Substitutions in a nanobody designed against BetI

Target, the HTH-type transcriptional regulator BetI from Actinomycetes: MSTSNRYDGPVPEQRYHHGDLRRTLLEAARSSIEVDGVDALSLRQLARDAGVSHAAPGRHFRDKQALLDALAEDGFHRLTAALDEVTRGEVATSEEVRRRFDELAGGYVAFALAQPTLLTLMFGLKHAPDARAELIAAGHASMEVTMRVVDAAQRIGAIGPGDPQRIALTAFATFHGVATLASGGLLDGVPASDLVETASEIFWHGLQPTSP

Starting binder, a 126-residue nanobody (VHH): QVQLVESGGGLVQAGGSLRLSCAASGLTSLIIVMAWFRRAPGKEREFVAAIERFFDDTYYADSVKGRFTISRDHAKNTVSLQMNSLRPEDTAVYYCAAAVQGTIARLKALEVYNYWGQGTRVTVSA

This is the structural model for those sequences.
């Protein structure tokens, strides 16, 4: 065997987006990086697989880097959409805030486990010296979801005072750590969902207001 | 805990169509994949189709490709299986399943799925 890291799992059925080659190429690219890795990604191969001329992708992506940037940006948009799904509606009670916190943590870890190569690309490109403003903004939008939940929880007194950005970043560090260990097979048989539950409990306890 | 409830099974003539639905409730934020499996009389459960949560990537068994379509309604937290051009060999109990861990590399394997519905019966008559 030439490599031990070759993806040998199923390949998604490609969805054809009638009249939207850009979206078709992005979906194919996302599947390609999970199957074959970032280095193997090729605009020419994607065009061939999509049944278009090898020149057609150039109308949407000048080069491979432009495709990777767009892929990372789309990844952040999808992460933000998933987090928004679990934070709909107002909260009025501590129990509702706790559930929302648990749902945010679970949603992030689920995204990271479903798309580990994409996640690595997203954060790598966002912090590149020449990261596009749109990519940086897309990454910030994902963090903003968590910051809004922290703000709302503080406003109703469900959690204590503190810098919402620092609290959100600490939550990210915690659950990104869970996801990274799970993806690496480093949890020694503990299900990722059990660790999310335990980490959420510890985090929630630490956020509780102190007695007046 | 995730609860899965299937609906839409029934009797249909060969060449006909049927649409199955699966509603998920509970701690659905941890779900990464939802899938359909089926068990024909005298056989073991086999993979039919799956949909990945975040990008709606779809996966199909070769025996149903081109005839079955899996889709997800994110607002209603439901997954549907549109079954067209049905054949007598599609007769089975169809099960909805959800995975909350593991990788998409193994999504056709039964052991990846943590939660299962009770199943809905599909009978395709000649």
């Amino acid at each position: 065997m030439s490599t031990s890291n070759r993806y040998d799992g199923p390949v998604p059925e490609q969805r054809y987006h009638h009249g939207d080659l850009r979206r078709t190429l992005l979906e194919a690219a996302r599947s390609s990086i999970e199957v074959d890795g970032v280095d193997a990604l090729s605009l020419r191969q994607l065009a061939r697989d999509a049944g278009v001329s090898h020149a057609a992708p150039g109308r949407h992506f000048r080069d491979k880097q432009a495709l990777l940037d767009a892929l990372a940006e789309d990844g952040f948009h999808r992460l933000t959409a998933a987090l928004d799904e679990v934070t709909r509606g107002e909260v009025a009670t501590s129990e509702e805030v706790r559930r929302r916190f648990d749902e945010l943590a679970g949603g992030y870890v689920a995204f990271a486990l479903a798309q580990p190569t994409l996640l690595t690309l997203m954060f790598g490109l966002k912090h590149a010296p020449d990261a596009r403003a749109e990519l940086i903004a897309a990454g910030h939008a994902s963090m903003e979801v968590t910051m809004r939940v922290v703000d709302a929880a503080q406003r109703i007194g469900a959690i204590g005072p503190g810098d919402p950005q620092r609290i959100a970043l600490t939550a990210f560090a915690t659950f990104h750590g869970v996801a990274t260990l799970a993806s690496g097979g480093l949890l020694d048989g503990v299900p990722a969902s059990d660790l999310v539950e335990t980490a959420s409990e510890i985090f929630w306890h630490g956020l509780q207001p102190t007695s007046p | 805990q995730v609860q899965l409830v299937e609906s839409g099974g029934g009797l249909v003539q060969a060449g006909g169509s049927l649409r199955l639905s699966c509603a998920a409730s509970g701690l659905t934020s941890l779900i990464i994949v939802m899938a359909w499996f089926r068990r024909a009389p005298g056989k073991e459960r086999e993979f039919v189709a799956a949909i990945e949560r975040f990008f709606d990537d779809t996966y199909y068994a070769d025996s149903v490709k081109g005839r079955f379509t899996i889709s997800r309604d994110h607002a209603k937290n439901t997954v549907s299986l549109q079954m067209n051009s049905l054949r007598p060999e599609d007769t089975a109990v169809y099960y909805c399943a959800a995975a909350v861990q593991g990788t998409i590399a193994r999504l056709k394997a039964l052991e990846v799925y943590n939660y299962w519905g009770q199943g809905t019966r599909v009978t395709v008559s000649a």

The site is a largely helical surface. In the starting design, binder Phe54 and Phe55 of CDR2 lie against target Arg78, Phe111 and their neighbours, while CDR1 meets the target helix carrying Glu103, Ala110 and Ala114. Binder residues 57 to 60 run beside the target's N-terminal segment, from Pro10 to Glu13.

Every structure and binding effect described here is a computational prediction, not a measurement. Numbering is sequential along each chain and follows no antibody scheme. Each step alters the parent sequence, the best design up to that point, and is compared with it.

Step 1. F55Q replaces the CDR2 ring that lies against target Arg30, Arg78, Phe111, Gln115 and Leu118. The computed reading is a large loss in affinity, and the parent sequence stands. The variant cannot be placed reliably on the target. A polar amide is probably a poor substitute for a ring among hydrophobic side chains and arginine stems.

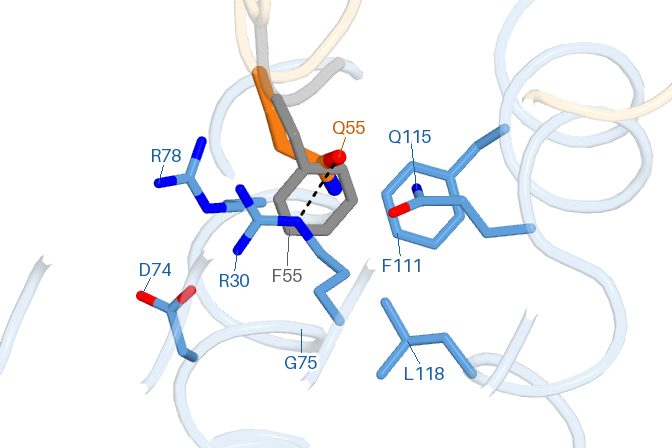
F55Q, with the old side chain gray, the new one orange, and target residues including Arg30, Arg78 and Phe111 blue. The close-ups each come from a single predicted structure, whose polar contacts are dashed; the discussion ignores those that don't recur across predictions.

Step 2. L107I changes the branching of a CDR3 side chain that touches target Pro10. The predicted outcome is a gain of affinity, and L107I is carried forward. Ile107 has no lasting target contact, but the backbone of binder Thr58 now hydrogen-bonds to target Glu27, and binder Ala105 meets target Glu34. The benefit may be indirect, through the way the loop sits.

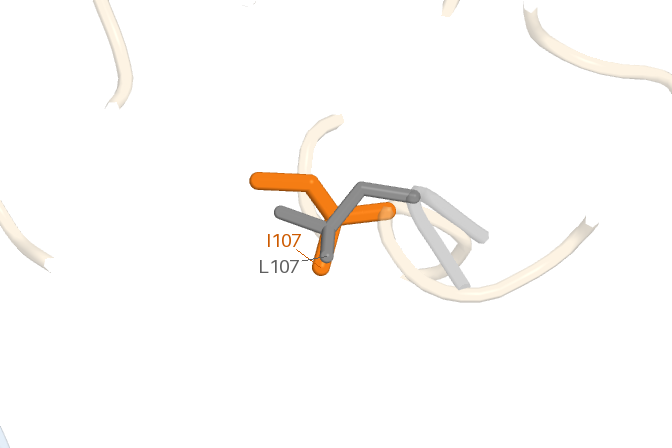
L107I, with the old binder laid onto the new pose and no target residue near enough to draw.

Step 3. F55Q is applied to the new parent sequence, where Phe55 also reaches target Asp74 and Gly75 and bonds through its backbone to target Arg78. The substitution is predicted to weaken binding greatly and is dropped. In a shifted pose, Gln55 touches target Arg30 and hydrogen-bonds to Arg78 but loses Phe111 and Leu118. Polar contact apparently cannot replace that hydrophobic packing.

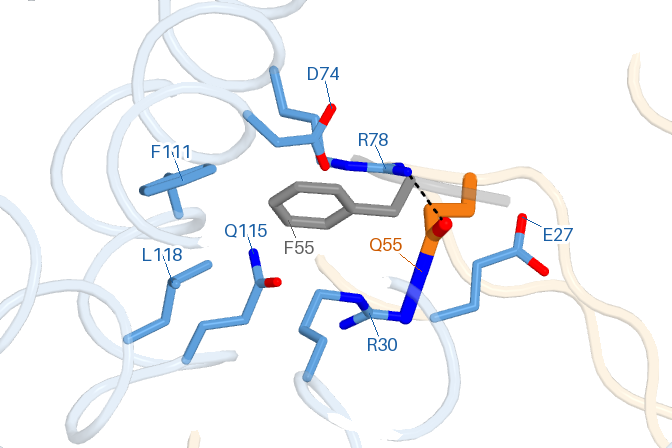
F55Q among target Glu27, Arg30, Arg78, Phe111 and Leu118.

Step 4. Y59H puts a smaller ring in CDR2, where Tyr59 now only grazes target Ser31. It amounts to a predicted downgrade to binding and is not kept. His59 finds no stable partner, and the bond from binder Thr58 to target Glu27 disappears. The sparse contacts at position 59 do not explain the loss.

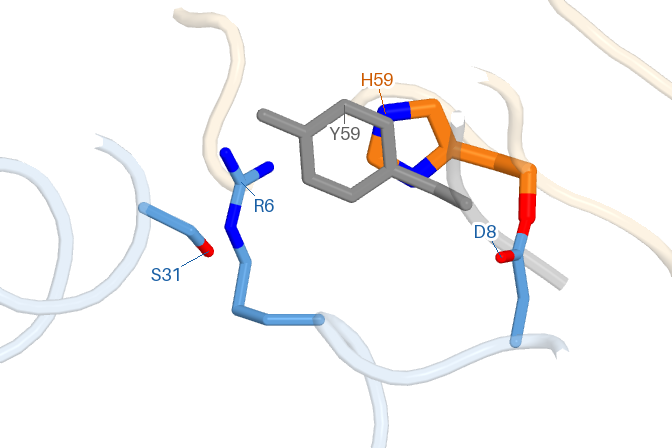
Y59H with target Arg6, Asp8 and Ser31.

Step 5. A105F enlarges a CDR3 residue that rests on target Glu34 and Val35. In brief, predicted binding is far worse, so alanine stays. Phe105 retains only Glu34, and adjacent binder Ile104 loses its backbone hydrogen bond to target Ala114. The rigid ring may fit poorly enough to displace the loop.

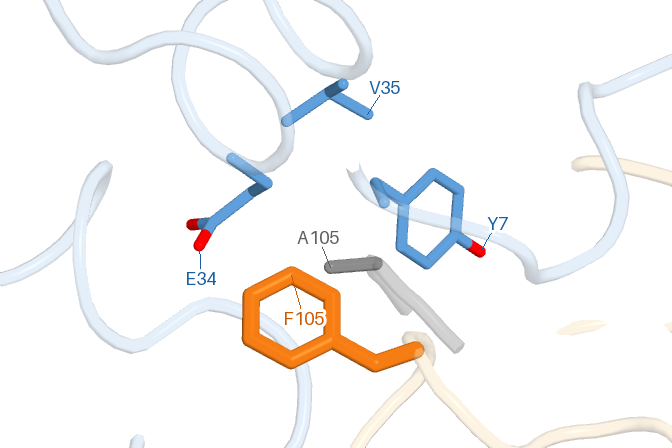
A105F with target Tyr7, Glu34 and Val35.

Step 6. F55L and D57S alter CDR2 together. Phe55 fills the patch around target Phe111, while Asp57 forms a salt bridge with target Arg30 and sits near the like charge of target Glu27. Relative to the parent sequence, the pair is expected to bind far worse and is dropped. No dependable pose emerges. Losing the ring, the salt bridge or both could be responsible.

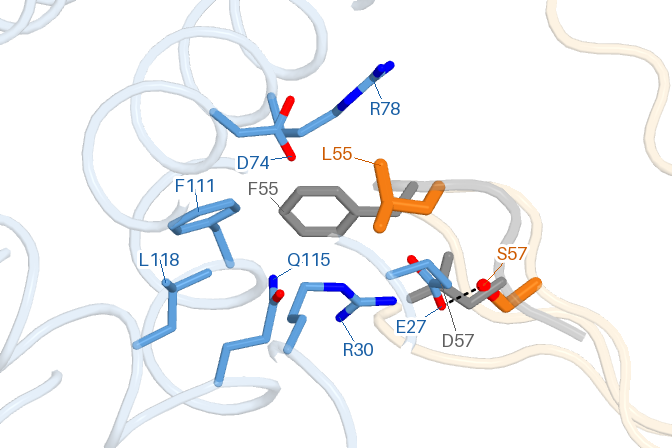
F55L and D57S with target Glu27, Arg30, Arg78 and Phe111.

Step 7. Q101D shortens and charges a CDR3 side chain that only brushes target Leu113, Ala192 and Ser193. The computed reading is a gain in affinity, and Q101D joins L107I in the parent sequence. The pose shifts, with Asp101 lying against target Pro191 and hydrogen-bonding to the Ala192 and Ser193 backbone and the Ser193 side chain. These target residues begin a helix, whose exposed amide groups probably suit a short carboxylate.

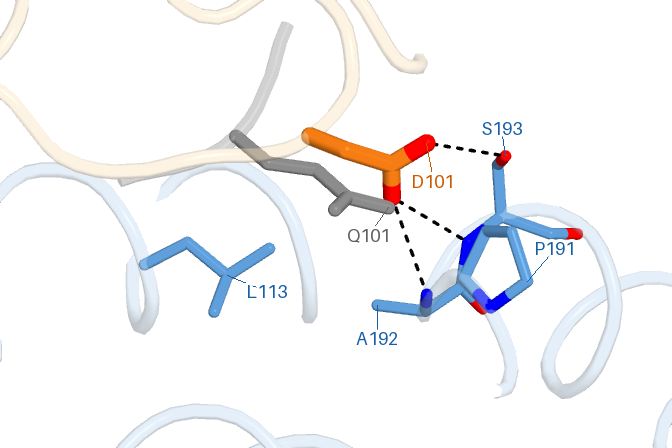
Q101D with target Leu113, Pro191, Ala192 and Ser193.

Step 8. I31L and Y59M change CDR1 and CDR2. Ile31 skims target Ala110, and Tyr59 now lies along target Pro10, Val11 and Pro12. The predicted outcome is a loss of affinity, and neither is kept. Leu31 makes the same faint contact, whereas Met59 touches only target Gly9, and binder Thr58 and Tyr60 lose contacts with target Glu13. Poorer packing on this segment is a plausible cause, though neither substitution is isolated.

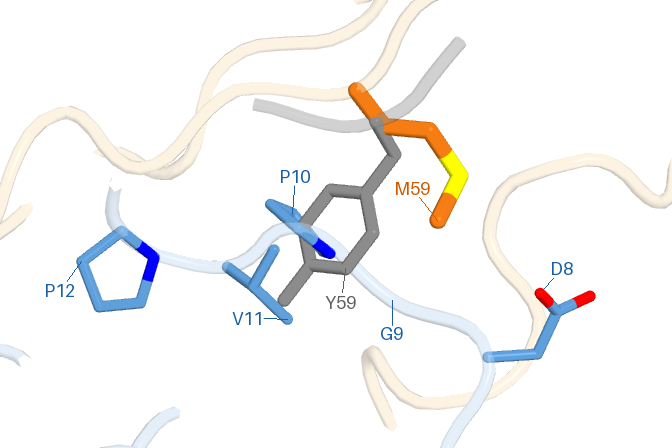
Y59M beside target residues Asp8 to Pro12.

Step 9. D101E lengthens the acid bonded to target Ala192 and Ser193. It is predicted to weaken binding, so aspartate remains. In a shifted pose, Glu101 still touches target Pro191 and bonds to the Ala192 backbone, but the bonds to Ser193 are gone. With charge unchanged, side-chain length appears to matter.

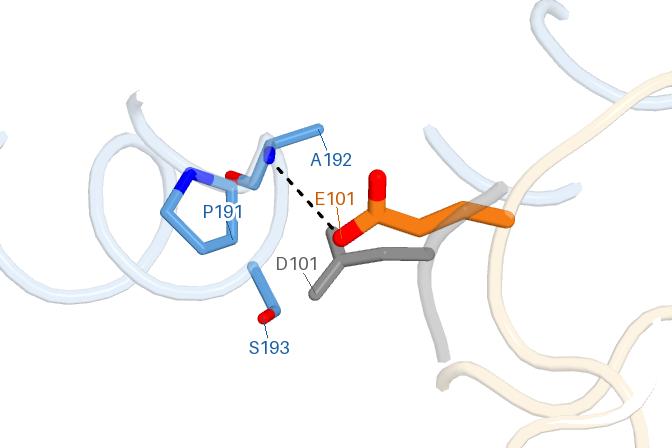
D101E with target Pro191, Ala192 and Ser193.

Step 10. R106E reverses the charge of a CDR3 residue with no consistent target contact. It amounts to a roughly neutral substitution for predicted binding and is not adopted. Glu106 is equally unengaged, which probably explains the tolerance.

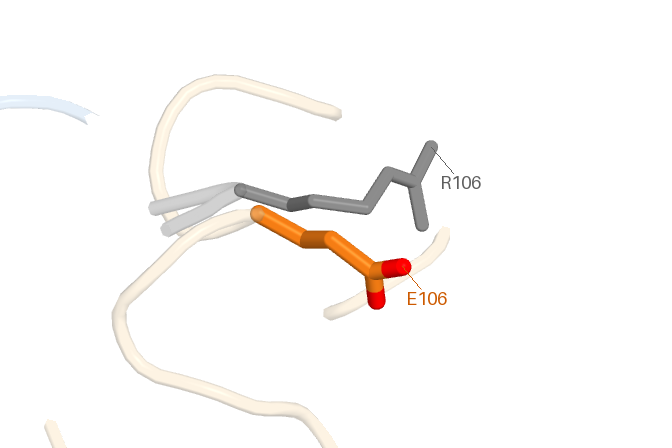
R106E, with no target residue near enough to draw.

Step 11. Y59I and I107Y exchange side chains between CDR2 and CDR3. Both old residues touch target Pro10, and Tyr59 also covers target Val11 and Pro12. In a word, predicted binding is worse, and the pair is dropped. Both new residues meet target Gly9 and Pro10, and the Tyr107 backbone bonds to target Asp8. As in step 8, contacts with target Glu13 are lost, which may outweigh these additions, but either substitution could be responsible.

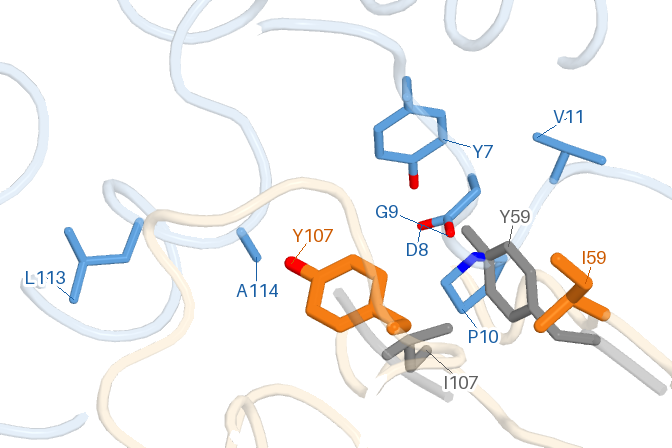
Y59I and I107Y with target Asp8, Gly9, Pro10 and Val11.

Step 12. D56E extends a CDR2 acid in marginal contact with target Arg15. Relative to the parent sequence, which is retained, the variant is expected to bind about the same. Glu56 also just reaches Arg15, so the extra length seems to add little.

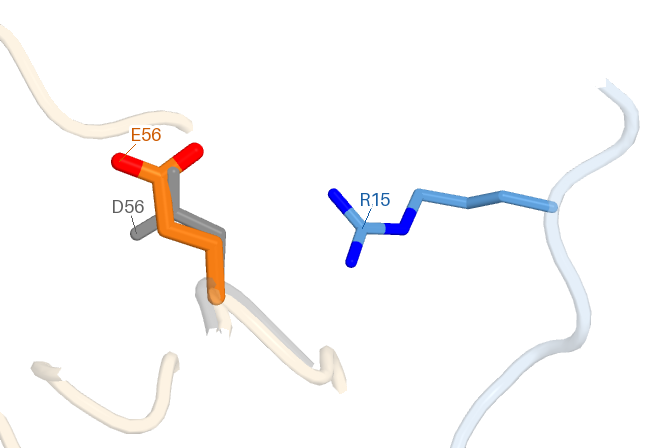
D56E beside target Arg15.

Step 13. I32L and D101L come together. Ile32 of CDR1 rests on target Ala110, Leu113 and Ala114, and Asp101 bonds to target Ala192 and Ser193. The computed reading is a large loss in affinity, and neither is kept. Leu32 retains only Ala114. Leu101 touches a broad target patch including Val109, Leu113 and Val196, but its side chain cannot hydrogen-bond. The lost bonds and the reduced CDR1 packing may both contribute.

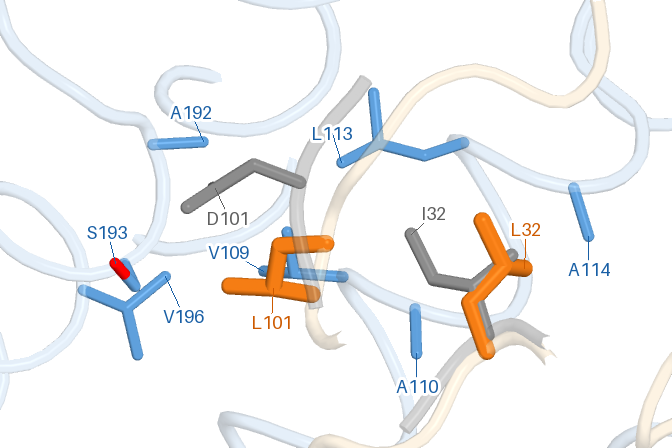
I32L and D101L with target Ala110, Leu113, Ala114, Ser193 and Val196.

Step 14. F55T places a small, branched side chain where the ring spans target Arg30, Arg78, Phe111, Gln115 and Leu118. The predicted outcome is a large loss of affinity, so phenylalanine stays. Thr55 makes only glancing contact with target Arg30 and Gln115. It probably leaves the patch unfilled, and new CDR1 contacts do not compensate.

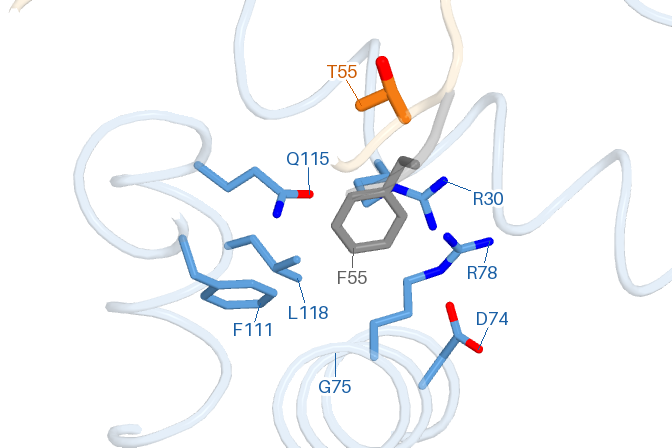
F55T with target Arg30, Arg78, Phe111, Gln115 and Leu118.

Step 15. F55Y adds a hydroxyl to that same ring, while D101Q restores glutamine in place of the acid bonded to target Ala192 and Ser193. The pair is predicted to weaken binding greatly and is dropped. The pose shifts, Tyr55 loses target Phe111, and Gln101 has no stable partner. The reversion undoes step 7, and the hydroxyl may also be unwelcome, although tyrosine is not tested alone.

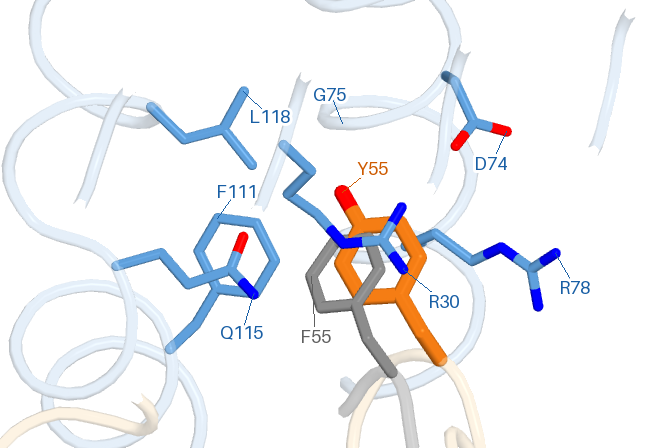
F55Y with target Arg30, Arg78, Phe111, Gln115 and Leu118.

Step 16. L27H changes a CDR1 residue that lightly touches target Glu103. It can be regarded as about neutral for predicted binding, and the parent sequence stands. His27 holds no regular contact, and binder Ser29 loses its bond to the target Glu103 backbone. This edge of the interface seems forgiving.

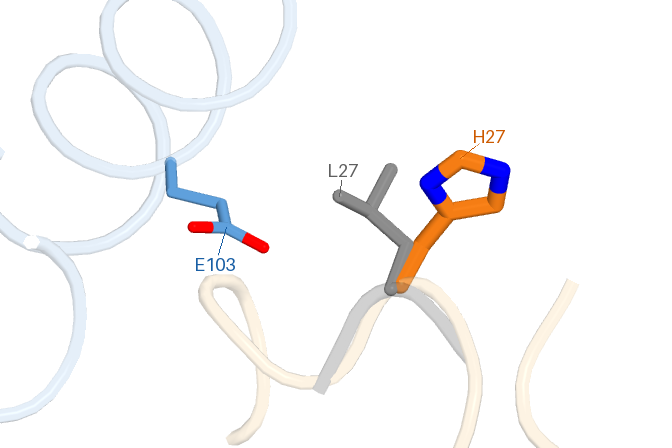
L27H beside target Glu103.

Step 17. A99L and A105L enlarge two CDR3 alanines. Ala99 has no settled target contact, and Ala105 now touches target Tyr7. In a word, predicted binding is better, and both are kept. Leu99 remains unengaged, Leu105 lies against target Glu34 and Val35, and CDR1 gains contacts with target Asp102, Gly107 and Ser193. Leucine may adapt where the rigid ring of step 5 does not, but Leu99 could also help by shaping the loop.

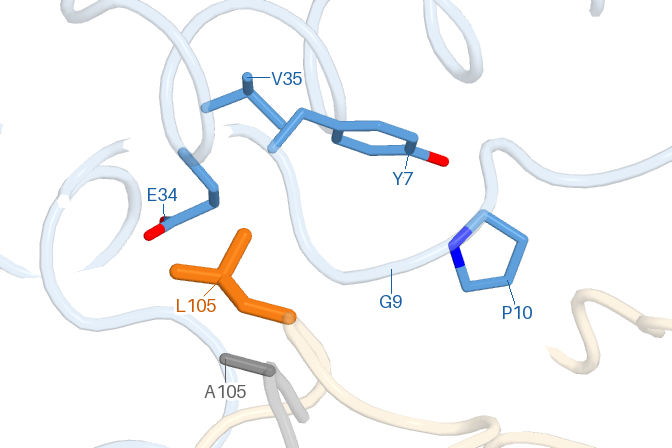
A105L with target Tyr7, Pro10, Glu34 and Val35.

The best design overall carries A99L, Q101D, A105L and L107I. It is predicted to bind far better than the starting design, and its interface is modelled with confidence.

Final sequence: QVQLVESGGGLVQAGGSLRLSCAASGLTSLIIVMAWFRRAPGKEREFVAAIERFFDDTYYADSVKGRFTISRDHAKNTVSLQMNSLRPEDTAVYYCAALVDGTILRIKALEVYNYWGQGTRVTVSA

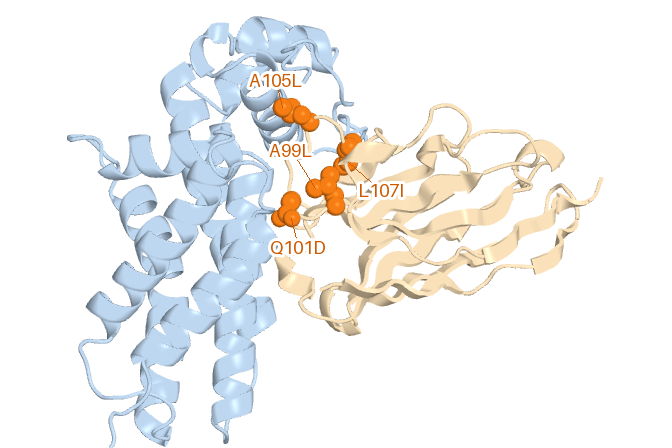
The whole final complex, with the target pale blue, the binder pale orange and side chains that differ from the start as orange spheres.

The predictions favor an aromatic centre in CDR2. Binder position 55 calls for phenylalanine against target Arg30, Arg78, Phe111 and Leu118, since every variant lacking it fares far worse. Binder Phe54 packs alongside, though it is never varied. Binder Leu30 and Ile32 add hydrophobic contact, and Asp57 pairs with target Arg30, but their separate contributions are untested.

In CDR3, the predictions favor aspartate at 101, bonded to the start of the target helix at Ser193, and isoleucine over leucine at 107. Leucines at 99 and 105 are favored as a pair, with the latter against target Glu34 and Val35. Tyrosine is best retained at binder position 59, although it is not among the final contacts. Binder positions 27, 56 and 106 tolerate the substitutions tried. The changes to avoid are replacing Phe55, placing phenylalanine at 105, and lengthening or removing the carboxylate at 101.